The binder covered a surface of the PD(D/E)XK endonuclease domain-containing protein from Malikia spinosa made up of helices, an exposed strand edge and adjoining loops. The binder itself was a 93-residue miniprotein. Nothing here rests on binding measurements; all structures and effects were predicted.

Target sequence: MMADTVSAIRESSMIKSGALGELAAMKHFLSLGYEAYTAVTDSSTYDIILAKDGQLLRVEVKTTAARSRNNKGWVVHLKRVRPNKTQNKIHPFDSSRIDLLAVYITPLDRVVIFEARNLQQRSTLSILDGQLATLS

Starting binder sequence: MKEIKIKVSAEEMIEAILNVPQGDVELHGFRAKDKNRIKYTEIDSKGNILTLEADIKEVKKIAEELMKHPENLSEYNKALLDVLLFVIKLAEQ

The two are predicted to dock like this:
């Protein structure tokens, strides 16, 4: 029976890079009273849709455990927000396609939220230890 | 643009959750309506909405039993059941 093979393929496509981050982000938003819906397919547009008070927000999730070279913060690669069908092109971050970026910092078990419009055209994001101390 | 709401058994809800990749579903998620009822919603690519509703205690029972043997679950299904149990935990507060 090929059912196990199909399930493994779908599993890989659904959670291939950031299952822990998506889980953490879901829990974070649910704790804040949002309805949260996760994308079933491996879409390049967004990972989570939030609903609250008649508003919808599109969320992309990134996971990091990478320290900056100076060891003063965490580094997140924003390299591309892919169009649905283009796999061979590198795209700068396009803030028009999502509303929020949720960053899960694995060693800290912590989710940090950014407004996507503030990240336009960036390829990386640094989250400094001092910034985290003030964000609670 | 249709919304269908169906009351189902806990077994039927769990089966639907664990088999979600089979169709034209774009988005899915859980929410508790209250401390007694759990909802599972699917939204397809055309915007059609299917919401299943079941007894929260019976769903919790099945989900916890499945998580006793995580070696029998895909990583995706473990993550889904973990979110489901978290939603139930919030409802119990």
């Amino acid at each position: 029976m090929m059912a196990d093979t199909v399930s493994a393929i779908r599993e890989s496509s659904m959670i291939k890079s950031g299952a822990l981050g998506e889980l953490a982000a879901m829990k974070h938003f649910l704790s804040l009273g949002y309805e949260a819906y996760t994308a079933v397919t491996d879409s390049s547009t967004y990972d989570i849709i939030l609903a609250k008070d008649g508003q919808l927000l599109r969320v992309e999730v990134k996971t990091t455990a990478a320290r900056s070279r100076n060891n003063k913060g965490w580094v997140v690669h924003l390299k591309r927000v892919r169009p649905n069908k283009t796999q061979n092109k590198i795209h700068p971050f396009d803030s028009s396609r999502i509303d929020l970026l949720a960053v899960y910092i694995t060693p800290l078990d912590r989710v940090v939220i950014f407004e996507a419009r503030n990240l336009q055209q960036r390829s990386t994001l640094s989250i400094l230890d001092g910034q985290l101390a003030t964000l609670s | 643009m249709k919304e269908i709401k169906i009351k189902v058994s806990a077994e039927e809800m769990i089966e639907a959750i664990l088999n979600v990749p089979q169709g034209d579903v774009e988005l899915h998620g859980f929410r508790a309506k209250d401390k007694n009822r759990i909802k599972y919603t699917e939204i397809d690519s055309k915007g059609n909405i299917l919401t299943l509703e079941a007894d929260i205690k019976e769903v919790k029972k099945i989900a916890e039993e499945l998580m006793k043997h995580p070696e029998n679950l895909s990583e995706y299904n473990k993550a889904l059941l973990d979110v489901l149990l978290f939603v139930i935990k919030l409802a119990e507060q």

In the starting model, binder strand 2 paired with target T38 and V40, while binder helix 3 lay against target L23, K27 and L30. Each variant was compared with the parent sequence, the best design up to that point. All changes refer to the binder.

E75L/L90F altered two helix 3 residues: E75 had no stable contact, and L90 rested on target L30. Relative to the parent sequence, the pair was predicted to strongly disfavor complex formation. No reliable pose emerged, so neither change could be singled out, and both were dropped.

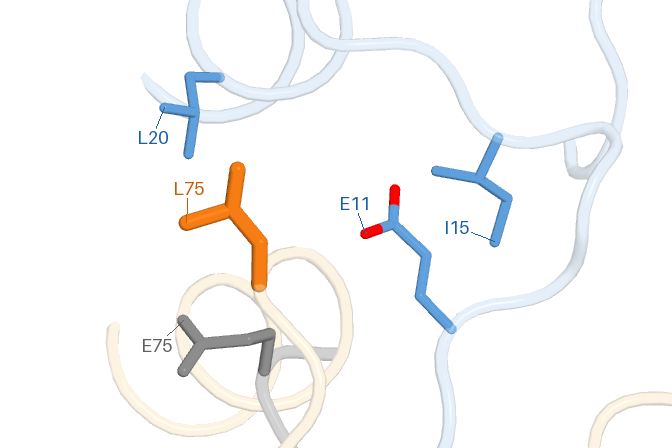
E75L near target E11, I15 and L20, with the old side chain in gray, the new one in orange and target residues in blue. In every panel, a dashed line is a polar contact in that particular model; only those that persist from model to model count as bonds in the text.

E26A/S74A/L90W changed E26, hydrogen-bonded backbone to backbone with target V40; S74, a loop residue against target E11; and L90, against target L30. This binder was expected to grip the target far worse and was discarded. It could not be placed with confidence. A large aromatic at position 90 had now failed twice, possibly through crowding.

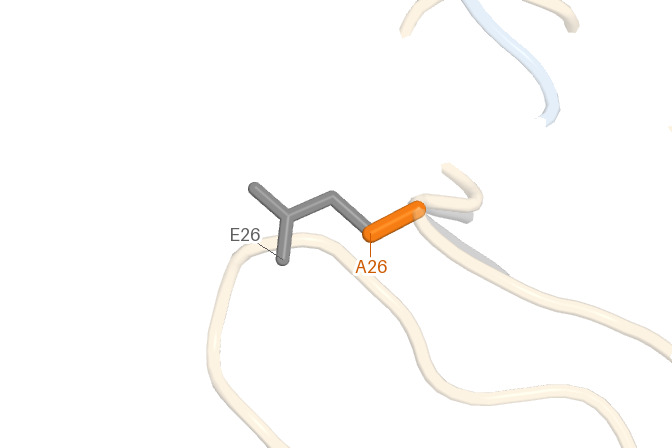
E26A, overlaid on the parent pose, with no target residue near enough to show.

E75L/A79K combined the change at the noncontacting E75 with one at A79, which grazed target L23 from helix 3. Predicted affinity fell sharply, and the parent was kept. The pose was uncertain. A long, charged lysine may suit the nonpolar L23 poorly, although E75L could also have been responsible.

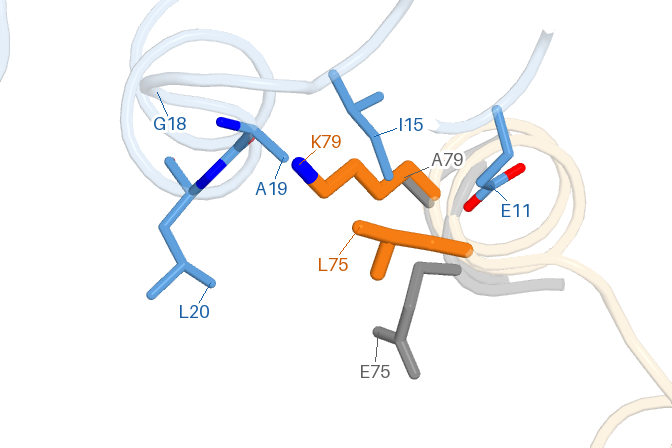
A79K and E75L, overlaid on the parent pose, near target I15, A19 and L20.

P21Y/F86D replaced P21 in helix 1, which touched target R10, and F86 in helix 3, which lay on target K27 and L30. In the model, the pair strongly disfavored complex formation and was rejected. No dependable pose remained. Tyrosine added bulk and aspartate put a charge beside a leucine; either might have been costly.

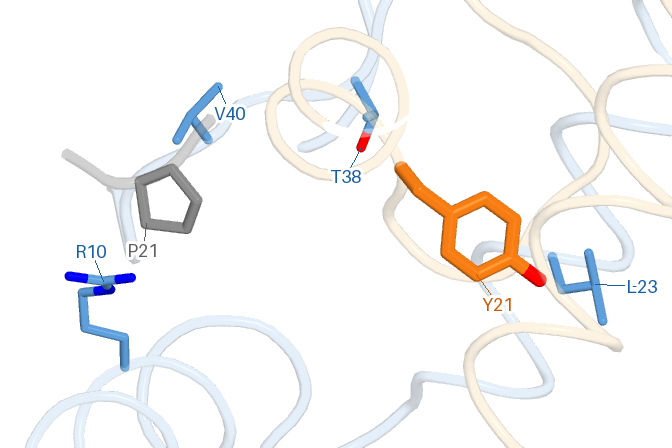
P21Y, overlaid on the parent pose, near target R10, L23, T38 and V40.

S74Y/Y76I changed S74, next to target E11, and Y76, a helix 3 residue against target I15. With these changes, the computed grip was much worse, and the parent stood. The binding mode was unresolved, leaving open whether the added ring or the removed one mattered.

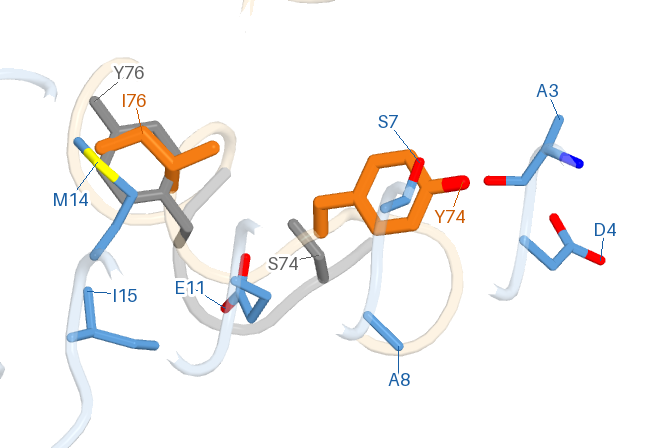
Y76I and S74Y, overlaid on the parent pose, near target E11, M14 and I15.

Y76K changed only the tyrosine that met target I15. It was predicted to diminish affinity greatly and was not retained. Again no pose was convincing. Since both replacements of Y76 fared badly, its ring probably supplied packing that lysine and isoleucine could not.

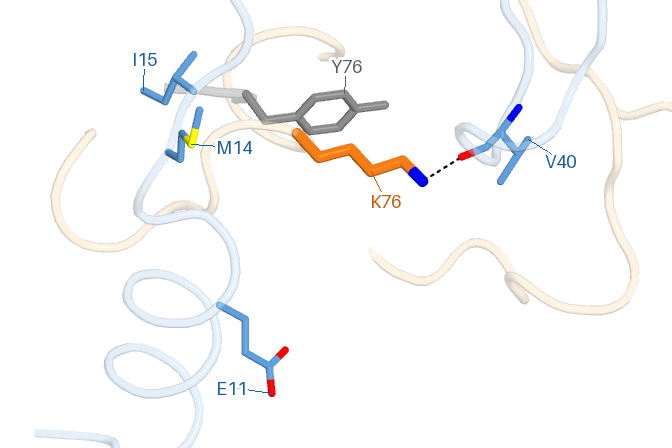
Y76K near target E11, M14, I15 and V40.

F30G/V83A/F86M altered F30 in strand 2, which brushed target L30 and A36, along with V83, on target L23, and F86, on target K27 and L30. The modelled complex was far less favorable, and the variant was set aside. It had no well-defined pose. Trimming several hydrophobic side chains at once may have removed too much packing.

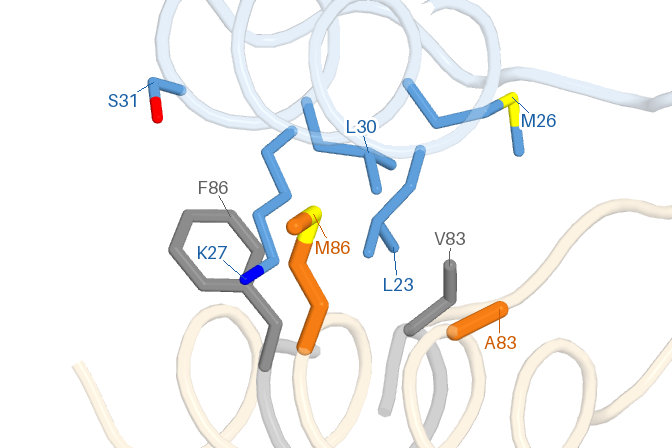
F86M and V83A, overlaid on the parent pose, near target L23, M26, K27, L30 and S31.

F86H exchanged the ring lying on target K27 and L30 for a smaller, polar one. This binder was predicted to grip the target far better and became the parent sequence. H86 still packed against K27 and now hydrogen-bonded to target S31, while binder E26 gained contact with target S44. Histidine may suit this partly polar site by combining a flat face with hydrogen bonding.

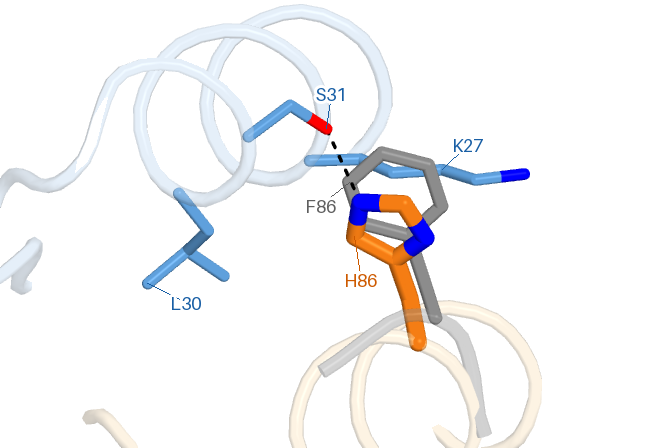
F86H beside target K27, L30 and S31.

F30I/H86Y/L90F changed F30, lightly touching target M26, L30 and A36; H86, at target K27 and S31; and L90, on target L30. Computed affinity dropped steeply, so none was kept. No trustworthy pose was found. Every variant with an aromatic at position 90 had failed, but always alongside other changes.

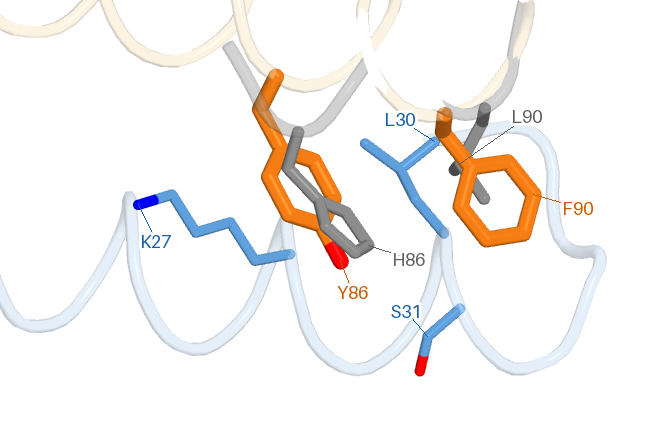
H86Y and L90F near target K27, L30 and S31.

P21G/L27Y replaced P21, by then against target V40, and L27 in strand 2, against target Y37, T38 and I49. Relative to the parent sequence, the pair was predicted to favor complex formation, and it was carried forward. G21 only skimmed target I15 and V40. Y27 kept the leucine's contacts, added target A39, S44 and Y46, and hydrogen-bonded to the Y46 backbone. Its longer reach and hydroxyl offered a plausible explanation, though the two changes were not separated.

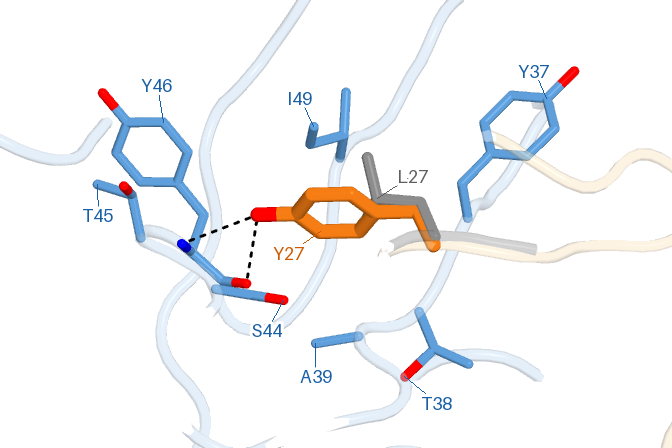
L27Y among target Y37, T38, A39, S44, Y46 and I49.

E26H/E75A changed E26, which bonded through its backbone to target V40 and S44 and packed on S44, and E75, which grazed target L20. The expected grip was about the same, and the parent was retained. H26 kept both backbone bonds and added a hydrogen bond to target S43, while A75 still grazed L20. Neither glutamate side chain appeared essential.

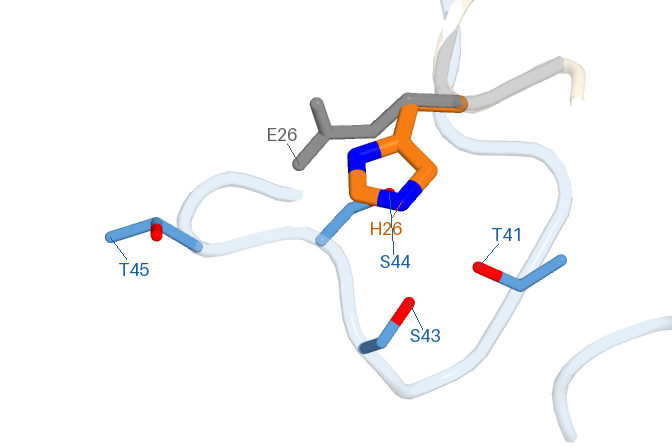
E26H near target T41, S43, S44 and T45.

E26T placed a short, branched residue at the same position beside target V40 and S44. It was predicted to leave affinity intact and was not adopted. Packing on S44 disappeared but both backbone bonds survived, suggesting that the main chain did the work here.

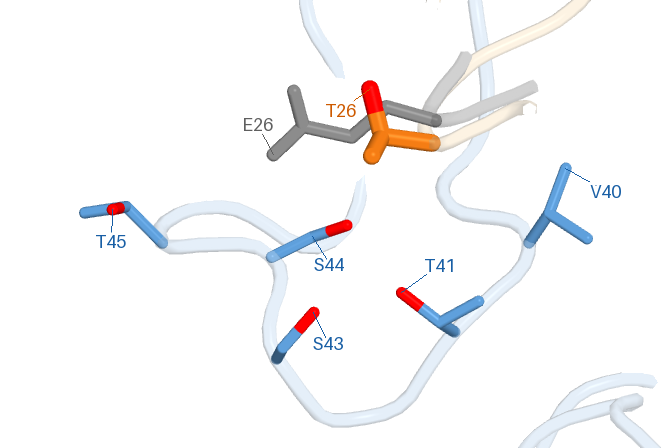
E26T near target V40, T41, S43 and S44.

H28I/H86F changed H28 in strand 2, which paired with the target T38 backbone and touched T38 and V40, and H86, at target K27 and S31. Modelled complex formation was essentially unaffected, and the parent stayed. I28 reproduced the histidine's contacts. F86 packed on K27 and S31 without the hydrogen bond, and binder V25, V83 and V87 each lost a contact. The contacts did not explain why undoing F86H was tolerated, but the S31 bond was apparently dispensable in this background.

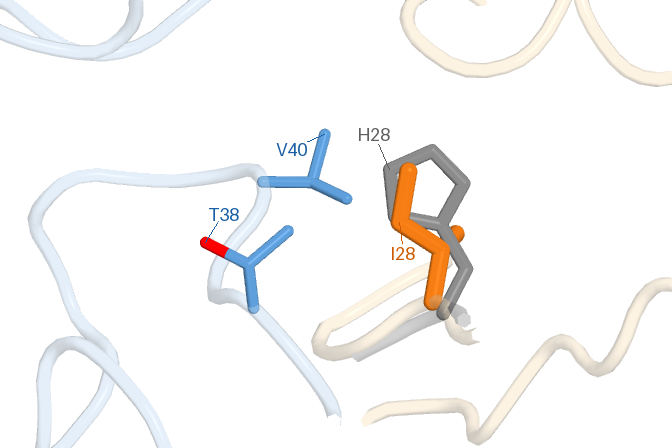
H28I beside target T38 and V40.

S9T altered a loop residue with no persistent target contact. The binder was predicted to grip about equally well, and the change was not kept. T9 likewise stayed clear of the target.

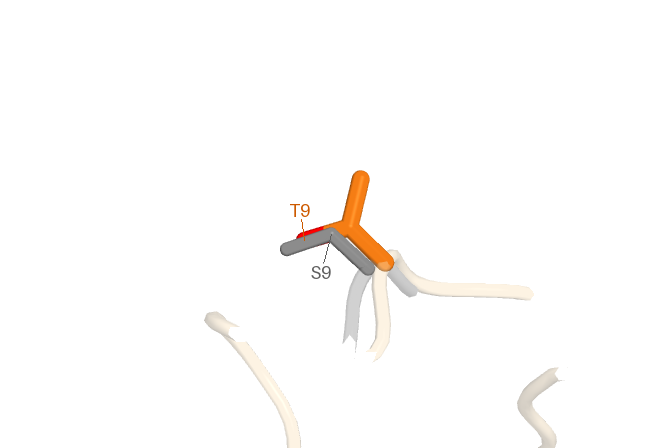
S9T, with no target residue close enough to draw.

H28F/D34N/S45K changed H28, on target T38 and V40, together with D34 in strand 2 and S45 in a loop, neither of which held a contact. The combination enhanced predicted affinity and became the parent sequence. F28 preserved the earlier contacts and also reached target L23 and M26, bridging strand and helix. Binder F30 gained packing on M26, and E26 and L90 added contacts, while V20 lost one. N34 and K45 made no steady contact, so hydrophobic filling by F28 was the likeliest cause, although the more positive charge may have contributed.

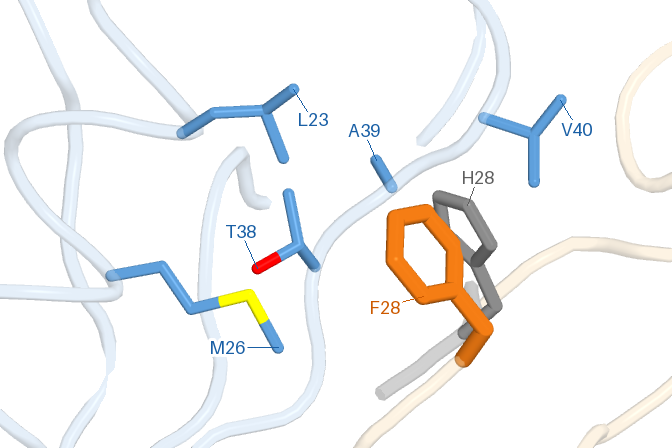
H28F among target L23, M26, T38, A39 and V40.

Y27G/G29L/D82L replaced Y27, spread across the target strand and the loop at Y46; G29, close to target M26, A36 and Y37; and D82 in helix 3, salt-bridged to target K27. The set was predicted to strongly disfavor complex formation and was discarded. No credible pose resulted. Loss of the tyrosine, loss of the salt bridge or crowding at position 29 could each account for this.

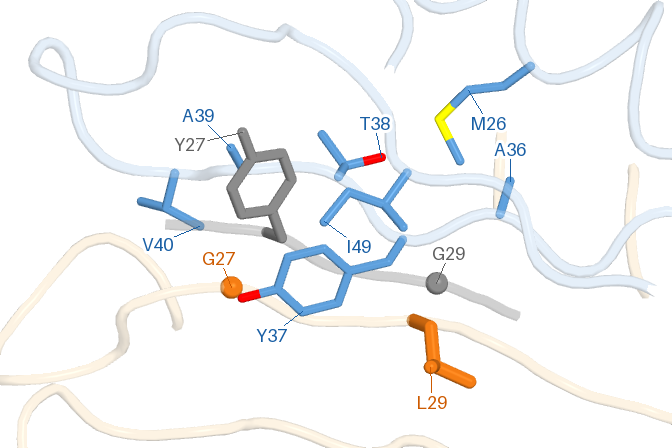
Y27G and G29L near target M26, A36, Y37, T38 and I49.

G29A/F30Y slightly enlarged G29, near target Y37, and F30, on target M26. The modelled grip was about the same, so the parent was unchanged. A29 packed on Y37 and Y30 remained on M26. Binder I43 took over from T41 against Y37, and D82 and L90 each lost a packing contact, so gains and losses may have cancelled.

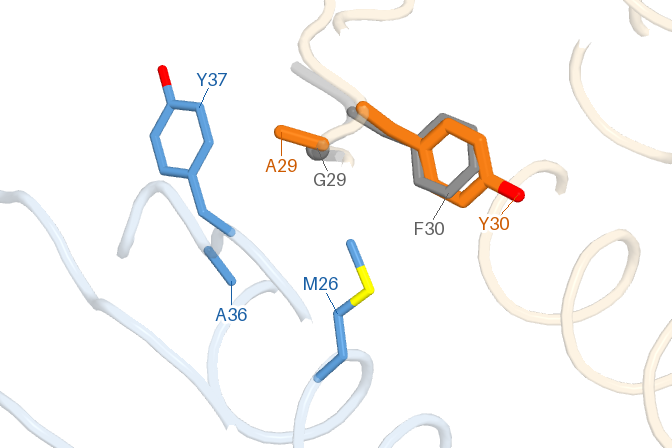
G29A and F30Y near target M26, A36 and Y37.

F28W/L66I/L80T changed F28, between target L23, M26, T38 and V40; L66 in helix 2, on target M2; and L80 in helix 3, on target L23. Predicted affinity diminished, and the variant was rejected. W28 lost V40, I66 shifted to target V6, T80 hardly reached L23, and binder F30 no longer packed on M26. An oversized ring or the smaller, polar threonine may have loosened the hydrophobic cluster.

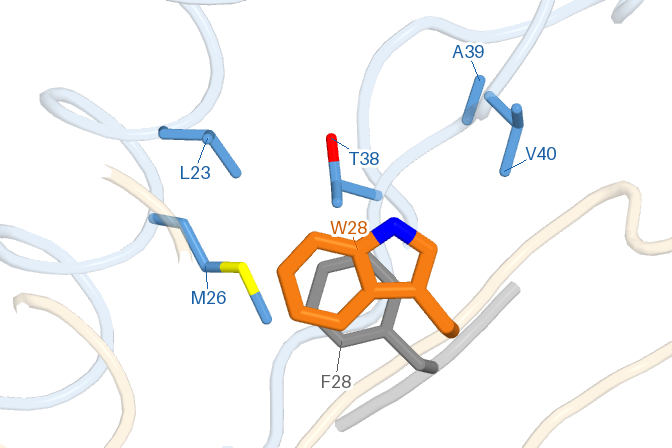
F28W near target L23, M26, T38 and V40.

E26A shortened the residue that paired with the target V40 backbone and both packed on and hydrogen-bonded to target S44. Complex formation was predicted to be unaffected, and the parent was kept. The V40 bond persisted, while the S44 contacts vanished and binder D82 and V83 lost packing on target K27. This again pointed to a backbone role, and suggested that E26A had not by itself caused the failure of E26A/S74A/L90W.

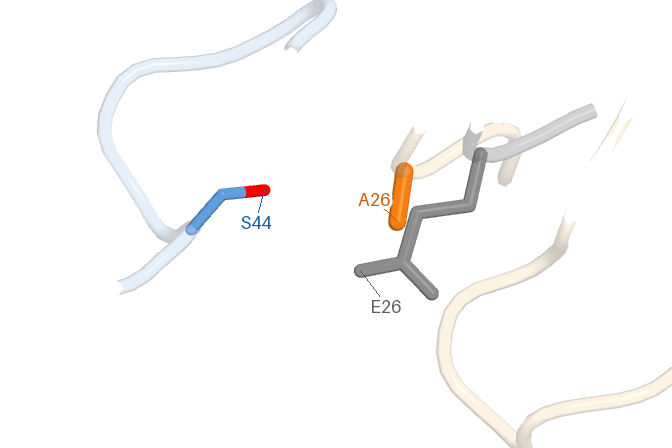
E26A beside target S44.

The best design overall carried P21G/L27Y/H28F/D34N/S45K/F86H. It had a confidently modelled interface and was predicted to bind far better than the starting binder.

Final binder sequence: MKEIKIKVSAEEMIEAILNVGQGDVEYFGFRAKNKNRIKYTEIDKKGNILTLEADIKEVKKIAEELMKHPENLSEYNKALLDVLLHVIKLAEQ

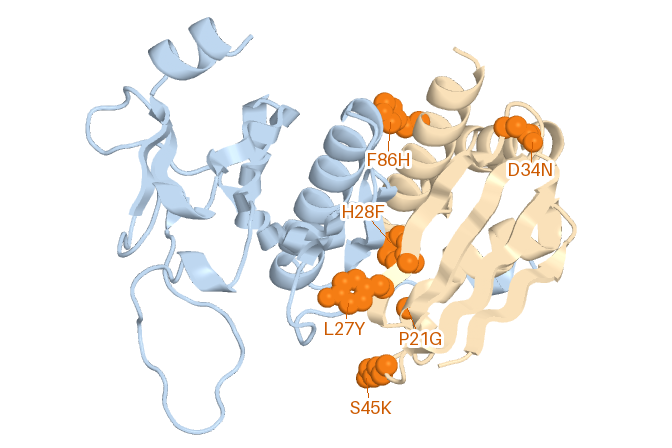
The final complex, with the target in pale blue, the binder in pale orange and side chains that differ from the start as orange spheres.

The predictions favored a binder whose strand paired with target T38 and V40 through backbone bonds at positions 28 and 26, the latter tolerating varied side chains. They favored tyrosine at 27, reaching the target Y46 backbone, and phenylalanine at 28, reaching target L23 and M26, although both arrived with other changes. Along helix 3, the preferred model placed aromatic Y76 and nonpolar A79, L80 and V83 around target L23, acidic D82 against target K27, and leucine at 90 on target L30. Histidine at 86, beside target K27 and S31, gave the clearest single gain, though phenylalanine was later tolerated together with H28I.

The predictions argued most directly against lysine at 76. With less certainty, because the changes came in groups, they also disfavored aromatics at 90, leucine at 75, charge or polarity at 79 and 80, tryptophan at 28, and stripping away the side chains that covered the target strand and helix.